How does an antibody grip a surface where greasy side chains lie among charged ones? The site on this target, an LpdD-like chaperone-like domain-containing protein from Paenibacillus, is largely helical, and a binder must cover its nonpolar patches without burying unpartnered charges. All structures and outcomes here come from a computational model and remain untested by experiment.

Target: MSSWKVPEQAIQCRVTAIGRDWLIVLTGGDKESDHHIGAISTIYRDLETEEPQVMTQSIPGHKEHLLTEDMAQEAAQVLNGNITIIAGVHFDHLKKEQIAEVVDASWQVFRSTLYKHLNHN

Starting antibody Fv: VH: QVQLVQSGAEVKKPGSSVKVSCKASGDISSTFAISWVRQAPGQGLEWMGGILPYNGKTNYAPKFQDTVTITADKSTNTVYMEMRSLRSEDTAVYYCASLYFSFEDDEIFEPWGQGTLVTVSS VL: QSALTQPASVSGSPGQSITISCTGTSSDVGNLSFISWYQQHPGKAPKLMIFDVSDRPSGVSNRFSGSKSGNTASLTISGLQVEDEADYYCSSYRLSSYASVFGGGTKLTVL

Modelled complex:
């Protein structure tokens, strides 16, 4: 248990520019063919208030919206334009004690990918 | 069903420190995070900080960052909150709470300890 | 001053429905789904009643329901009972920092 780590490459993140806007896809699971999507969040600035607004949709029974909405807000601090975050994290037979490692690894991959993209300026 | 049992009430002098324990009936590695929350007499709940037991990482509310240290001991399934430089304003009930969730499980649950009264008086 | 604003008190009669509001920023409430409600009876620890805006943990009566519109989350208690008299707190939780923000609390009186 204390020695379990998310396998190498089991969580992947891609940042794609779409004109002035951004698509960020974070997926994870035992096999790449088993990855699927659990939630989507889009952050944009309200035309009148200019405050960030997040719209979120999750697949019933999934809680990846807890990742996507917060990742959207963090991405908006460093990227301009509308940003859409798509996420799905599924590991077969994942035990409760492994959830914190998966959450931490997801954020680490997300941040690493985001900052690597910014550093290629 | 995981239960959290906290150490007993304490009476402290201003300027001293206190260390409150929170012992889980199960493996604390099963929890996502453990938070410490205090409640002064007649007041609301105030988040102080939290810890991820699997790796020991901590985060603190800015108000408590310089005076509070949260630690975990996996071998005894116990989390500790130490508060230094106590003032009379720190008189409160201190709670620990453990958050459990998964991405594909319907159930989130959050057991709380029974609370520990810390009284700081001159 | 709490980051989430709740009314200080609300009252109702047995059998009625009441609603407690919780207003914050877009960052703390509008744009965040992990919004929870806690019930606290005098001398006892808080108990989680609602999480993720509207979900109930096992064992919580379906008389308790949650919703959110804009930057305001709401707890509705239907079929009010004397035992519902307690303090109620909303919170928002940020998974990335494992940090909570609590509302100031609402005292519910059942008359």
């Amino acid at each position: 248990m204390s020695s379990w780590k998310v396998p190498e490459q089991a969580i992947q993140c891609r940042v794609t520019a779409i004109g002035r806007d951004w698509l960020i896809v974070l997926t994870g699971g035992d096999k790449e063919s088993d990855h699927h999507i659990g939630a989507i969040s889009t952050i944009y600035r309200d035309l009148e208030t200019e405050e960030p607004q997040v719209m979120t949709q999750s697949i019933p029974g999934h809680k990846e919206h807890l990742l996507t909405e917060d990742m959207a807000q963090e991405a908006a601090q460093v990227l301009n334009g509308n940003i859409t975050i798509i996420a799905g994290v599924h590991f077969d037979h994942l035990k409760k004690e492994q959830i914190a490692e998966v959450v931490d690894a997801s954020w680490q991959v997300f941040r690493s990918t985001l900052y690597k993209h910014l550093n290629h300026n | 069903q995981v239960q959290l049992v906290q150490s007993g009430a304490e009476v402290k002098k201003p300027g001293s420190s206190v260390k409150v324990s929170c012992k889980a009936s199960g493996d604390i590695s099963s929890t996502f995070a453990i938070s410490w929350v205090r409640q002064a007499p007649g007041q609301g709940l105030e988040w102080m900080g939290g810890i991820l037991p699997y790796n020991g990482k901590t985060n603190y509310a800015p108000k408590f960052q310089d005076t509070v240290t949260i630690t975990a001991d996996k071998s005894t399934n116990t989390v500790y909150m130490e508060m230094r430089s106590l003032r009379s304003e720190d008189t409160a009930v201190y709670y620990c709470a453990s958050l459990y969730f998964s991405f594909e499980d319907d159930e989130i649950f959050e057991p709380w300890g029974q609370g520990t009264l810390v009284t700081v008086s001159s | 001053q709490s980051a989430l604003t709740q009314p200080a008190s609300v009252s109702g009669s047995p059998g009625q429905s009441i609603t407690i509001s919780c207003t914050g920023t877009s960052s703390d409430v509008g744009n965040l789904s992990f919004i929870s409600w806690y019930q606290q009876h005098p001398g006892k620890a808080p108990k989680l009643m609602i999480f993720d805006v509207s979900d109930r943990p096992s064992g919580v009566s379906n008389r308790f329901s949650g919703s959110k519109s804009g930057n305001t989350a709401s707890l509705t208690i239907s079929g009010l009972q004397v035992e519902d008299e307690a303090d109620y707190y909303c919170s928002s939780y940020r998974l990335s920092s494992y940090a909570s923000v609590f509302g100031g609390g609402t005292k519910l009186t059942v008359l």

Numbering runs sequentially along each chain. H: and L: mark the binder's heavy and light chains; unprefixed residues are the target's. Each variant is compared with the parent, the best design so far.

Problem: H:Ile108 rests against Lys63, L:Asn31 hydrogen-bonds to the backbone of Pro52 and Val54, and L:Ser96 bonds to Asp70 beside Trp107. What follows from H:I108T, L:N31D and L:S96I?

Solution: Predicted binding is sharply reduced, and the model finds no reliable placement. Isoleucine lacks serine's hydroxyl, and aspartate cannot donate hydrogen bonds as asparagine does, so lost polar pairing may contribute.

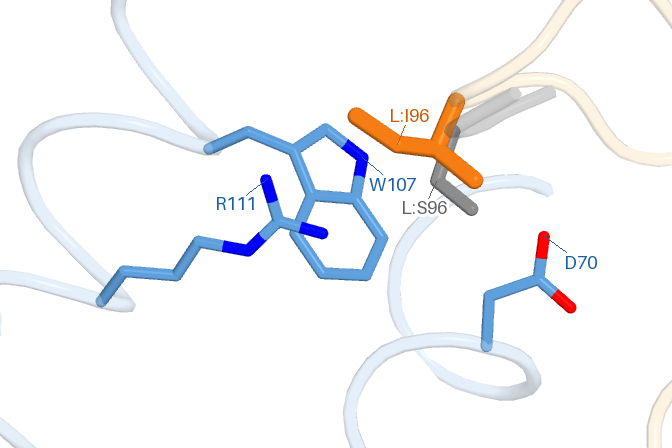
L:S96I near Asp70, Trp107 and Arg111, with the old side chain gray, the new orange and the target's residues blue. Throughout, dashed lines are the polar contacts of just the one model drawn; some don't hold up in repeat predictions, and the text doesn't count them.

Problem: H:Ser30 grazes Lys96 and Glu97, H:Ser102 grazes Lys63 and Ile99, and H:Glu104 lies against His62 and hydrogen-bonds to His90. How do H:S30N, H:S102T and H:E104D fare?

Solution: The variant is far less likely to bind, by the model, and its position is uncertain. The shorter aspartate may fall short of His90, though no replacement is tested alone.

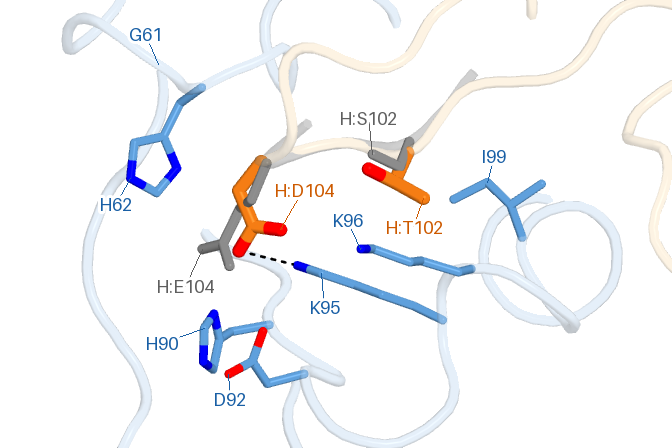
H:E104D and H:S102T near His62, His90 and Ile99.

Problem: H:Ser30 skirts Lys96 and Glu97, H:Phe32 covers Ala100 and Val103, and L:Ser33 hydrogen-bonds to Glu69. What about H:S30G, H:F32W and L:S33T?

Solution: Predicted binding is greatly reduced, with no dependable complex to inspect. The larger ring or threonine's methyl could crowd the interface, while glycine could loosen its loop.

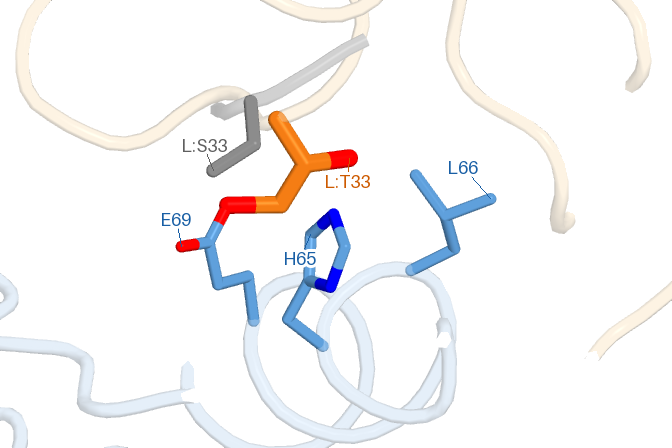
L:S33T near His65, Leu66 and Glu69.

Problem: H:Glu107, H:Phe109 and L:Ile35 make no lasting contact with the target. What do H:E107D, H:F109Y and L:I35L do?

Solution: Predicted binding is improved, and this variant becomes the parent. The new residues also stay clear of the target, but H:Phe103 now reaches Ile99. A subtle reshaping of the loops is one possible explanation.

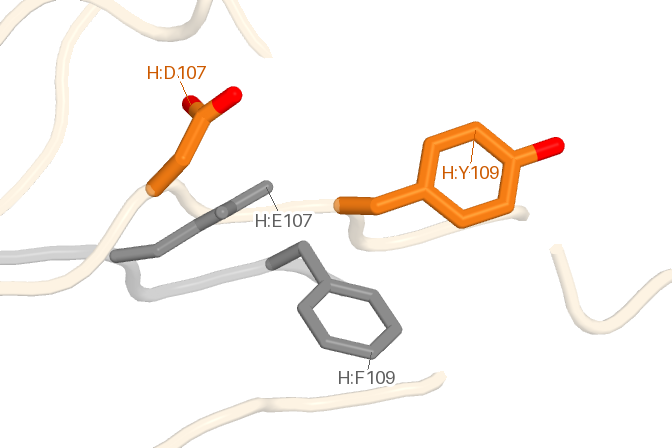
H:E107D and H:F109Y, with no target residue close enough to draw.

Problem: H:Phe32 sits on Ile99, Ala100 and Val103, H:Asn55 only brushes Asp104, and L:Gly30 has no steady partner. What comes of H:F32Y, H:N55L and L:G30T?

Solution: By the model, this variant is more likely to bind, and all three replacements carry forward. H:Tyr32 keeps the same neighbors, H:Leu55 nestles against Ala100, Glu101 and Asp104, and L:Thr30 meets Asp70 and Gln73. Elsewhere, H:Tyr54 gains a bond to Trp4's backbone and L:Ser33 one to Asp70, while H:Phe103 leaves Ile99. Filling underused space probably helps.

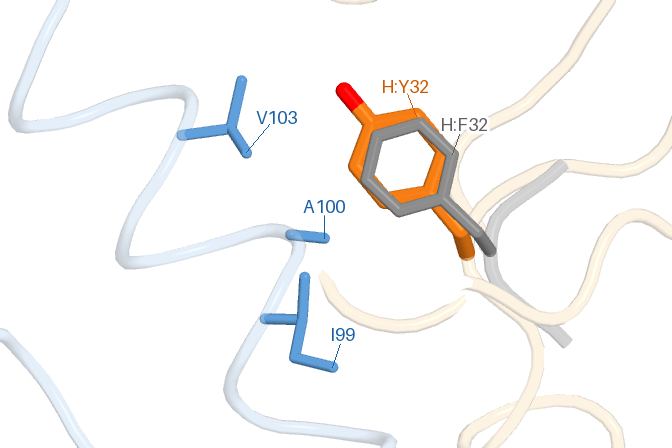
H:F32Y beside Ile99, Ala100 and Val103.

Problem: H:Phe103 lies against Lys63, Glu64, Leu67 and Val103, bonding backbone to backbone with Lys63. H:Ser30 grazes Lys96 and Glu97, and H:Asp105 grazes Lys63. How does the model judge H:S30N, H:F103E and H:D105Q?

Solution: Predicted binding is steeply reduced. H:Glu103 abandons the ring's pocket and merely skims Lys95 and Lys96, H:Gln105 has no steady partner, and H:Asn30 still only grazes. The bond from H:Glu104 to His90 also disappears. Most likely, a carboxylate is too costly to bury against leucine and valine.

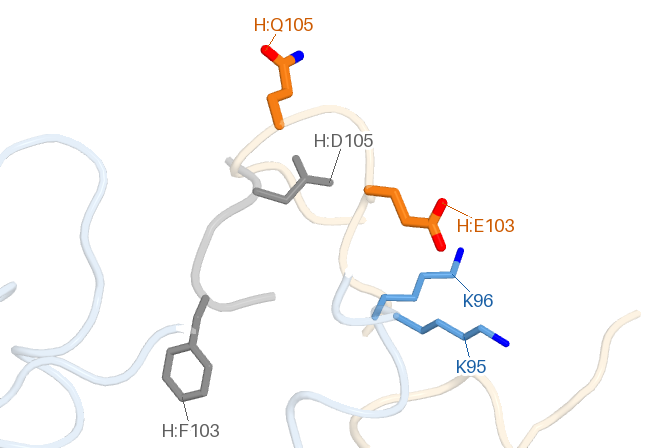
H:F103E and H:D105Q near Lys95 and Lys96, with the old binder laid onto the new pose.

Problem: H:Tyr32 covers Ile99, Ala100 and Val103, while L:Asn31 no longer has a steady contact. Where do H:Y32F and L:N31T lead?

Solution: To improved predicted binding, and a new parent. H:Phe32 covers the same patch, L:Thr31 stays off the target, and H:Tyr54 loses touch with Ser3. The contacts do not explain the gain, though they suggest this nonpolar patch has no need of a hydroxyl.

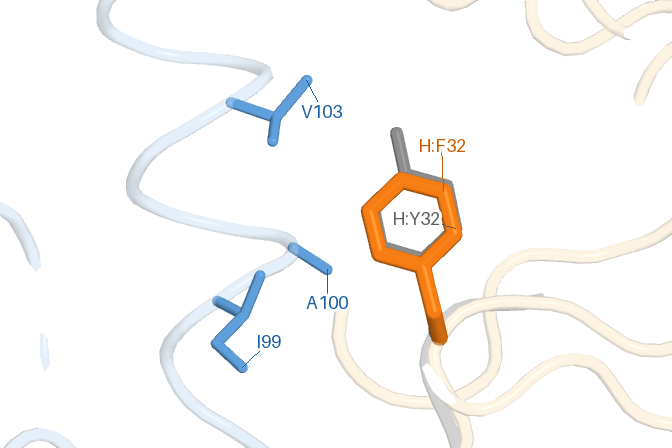
H:Y32F beside Ile99, Ala100 and Val103.

Problem: L:Val29 fits among Ile43, Pro52, Gln53, Val54 and Gln73. L:Leu95 touches Leu66 and Val103, and its backbone bonds to Asp70 and Trp107. What is the effect of L:V29S and L:L95Q?

Solution: The model rates this variant much less likely to bind. L:Ser29 trades its packing for a bond to Val54's backbone; L:Gln95 keeps its nonpolar neighbors but loses the Trp107 bond. Both polar side chains presumably pay for shedding water in greasy surroundings.

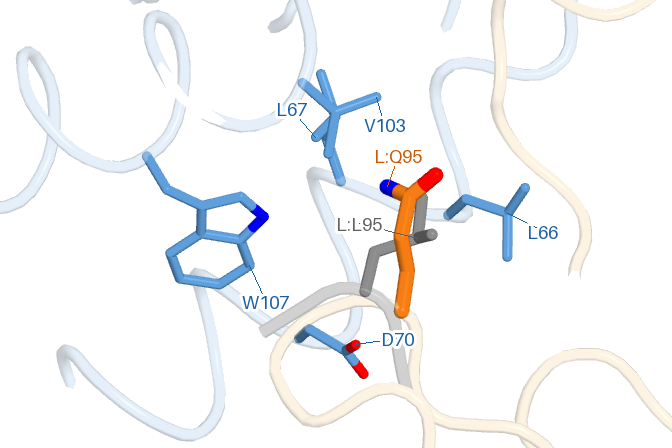
L:L95Q among Leu66, Asp70, Val103 and Trp107.

Problem: L:Asp52 pairs with Lys63 and His65, L:Ser96 lies against Trp107 with backbone bonds to Asp70 and Arg111, and L:Tyr98 bonds to Asp104. What happens with L:D52E, L:S96R and L:Y98P?

Solution: Predicted binding is heavily reduced. L:Glu52 keeps the Lys63 salt bridge but loses His65, and L:Pro98 loses Asp104. L:Arg96 retains Trp107, forfeits the backbone bonds and brings positive charge near Arg111. Broken hydrogen bonds and repulsion plausibly add up.

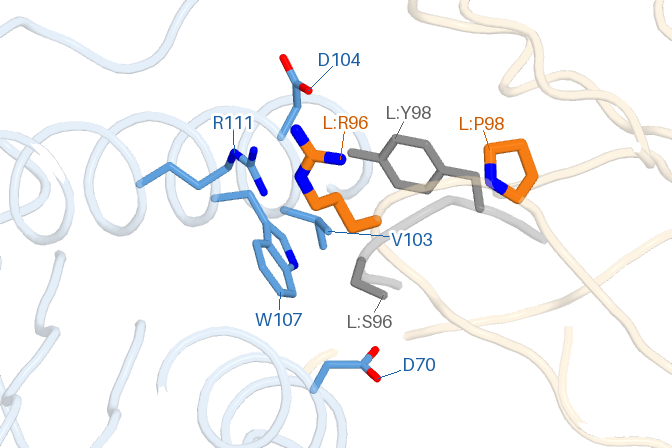
L:S96R and L:Y98P near Asp70, Asp104, Trp107 and Arg111.

Problem: H:Leu55 leans on Ala100, Glu101 and Asp104, and L:Phe34 on Leu66. What do H:L55N and L:F34L bring?

Solution: A large reduction in predicted binding. L:Leu34 still touches Leu66, but H:Asn55 only brushes Asp104, as it did before. This suggests that leucine's packing along the helix matters, although losing the L:Phe34 ring may also cost.

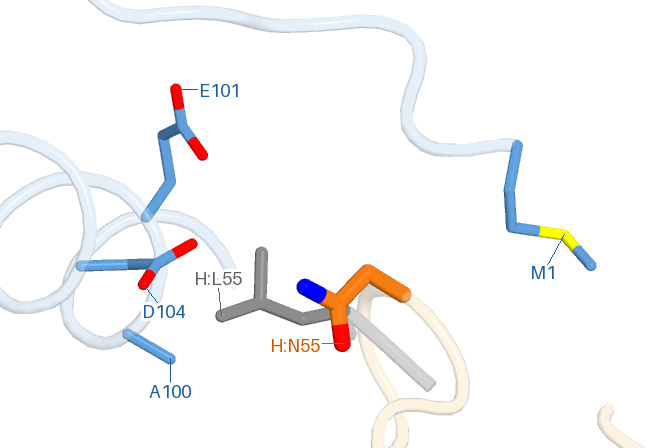
H:L55N near Ala100, Glu101 and Asp104.

Problem: H:Ser29 lightly touches Glu97, and H:Ser30 both Lys96 and Glu97. How do H:S29R and H:S30K play out?

Solution: The variant is far less likely to bind, by the model, which cannot place it with confidence. Glu97 offers an opposite charge, but bulk or repulsion from Lys96 may outweigh it.

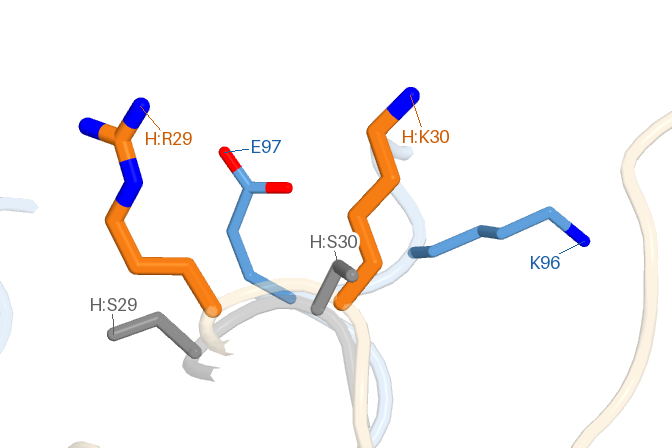
H:S30K and H:S29R near Lys96 and Glu97, with the variant laid onto the earlier design's pose.

Problem: L:Arg94 now only skims Asp70, while L:Tyr98 hydrogen-bonds to Asp104. What results from L:R94H and L:Y98K?

Solution: Predicted binding is strongly reduced, and no trustworthy arrangement emerges. Lysine could in principle pair with Asp104, but may lack tyrosine's fit, and histidine probably gives up the positive charge near Asp70.

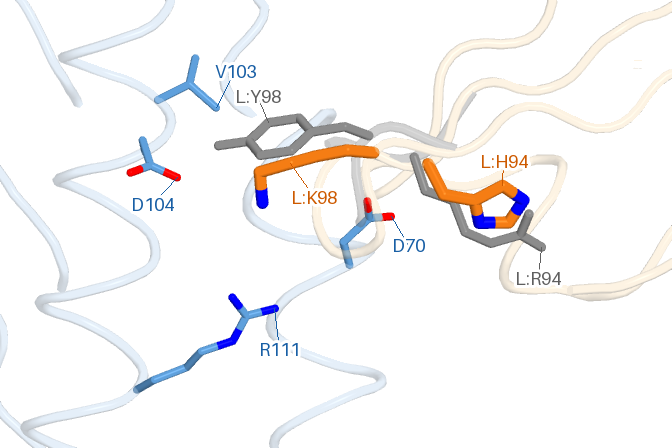
L:Y98K and L:R94H near Asp70, Asp104 and Arg111, with the variant laid onto the earlier design's pose.

Problem: H:Phe32 covers Ile99, Ala100 and Val103, H:Phe101 spans Leu66 and Ile99, and H:Phe103 fills the pocket by Leu67. What do H:F32W, H:F101L and H:F103W change?

Solution: Predicted binding is markedly reduced. H:Trp32 and H:Leu101 both lose Ile99; H:Trp103 gains it but loses the backbone bond to Lys63. All remain hydrophobic, so shape is the likelier issue.

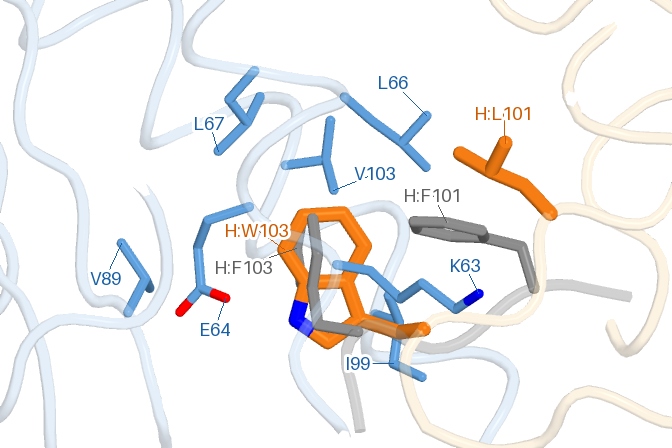
H:F103W and H:F101L among Lys63, Leu66, Leu67, Ile99 and Val103.

Problem: H:Phe101 touches Leu66 and Ile99, and L:Asp28 grazes Pro52 and Gln73. What about H:F101Y and L:D28N?

Solution: Predicted binding is essentially unchanged, so the parent stays. H:Tyr101 keeps Leu66, exchanges Ile99 for Val103 and bonds to Lys63's backbone, while L:Asn28 only grazes Gln73. Gains and losses seem to balance.

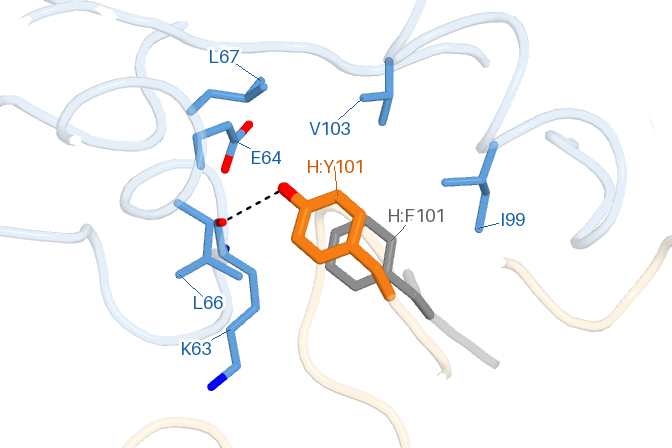
H:F101Y near Lys63, Leu66, Ile99 and Val103.

The best design overall carries H:N55L, H:E107D, H:F109Y, L:G30T, L:N31T and L:I35L, with H:Phe32 restored. Its interface is modelled with confidence, and its predicted binding is greatly improved over the start.

Final design: VH: QVQLVQSGAEVKKPGSSVKVSCKASGDISSTFAISWVRQAPGQGLEWMGGILPYLGKTNYAPKFQDTVTITADKSTNTVYMEMRSLRSEDTAVYYCASLYFSFEDDDIYEPWGQGTLVTVSS VL: QSALTQPASVSGSPGQSITISCTGTSSDVTTLSFLSWYQQHPGKAPKLMIFDVSDRPSGVSNRFSGSKSGNTASLTISGLQVEDEADYYCSSYRLSSYASVFGGGTKLTVL

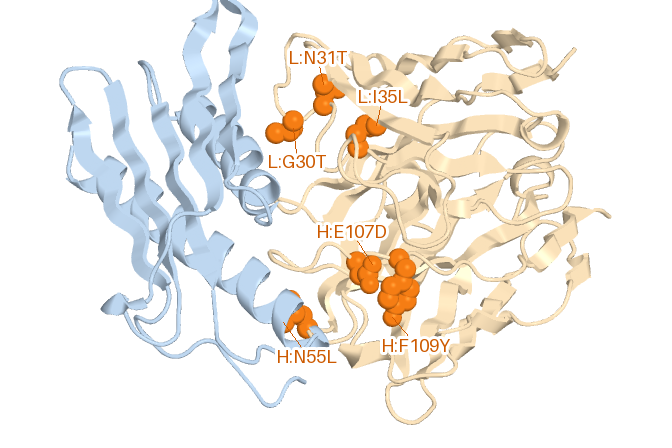
The whole final complex, with the target pale blue, the binder pale orange and side chains that differ from the start as orange spheres.

What, then, does this target want? Because replacements came in groups, each preference is an inference. The predictions favor nonpolar cover for Leu66, Leu67, Ile99, Ala100 and Val103: phenylalanine at H:32 and H:103, phenylalanine or tyrosine at H:101, and leucine at H:55 and L:95. L:Val29 and L:Thr30 extend the packing toward Val54 and Gln73.

Around this core they favor polar partners of the proper reach: L:Asp52 for Lys63 and His65, H:Glu104 for His90, H:Lys57 and L:Tyr98 for Asp104, and serines at L:33 and L:96 by Asp70. They argue against charged or polar side chains in the greasy pockets, tryptophan in place of the central phenylalanines, and added positive charge beside Lys96 or Arg111.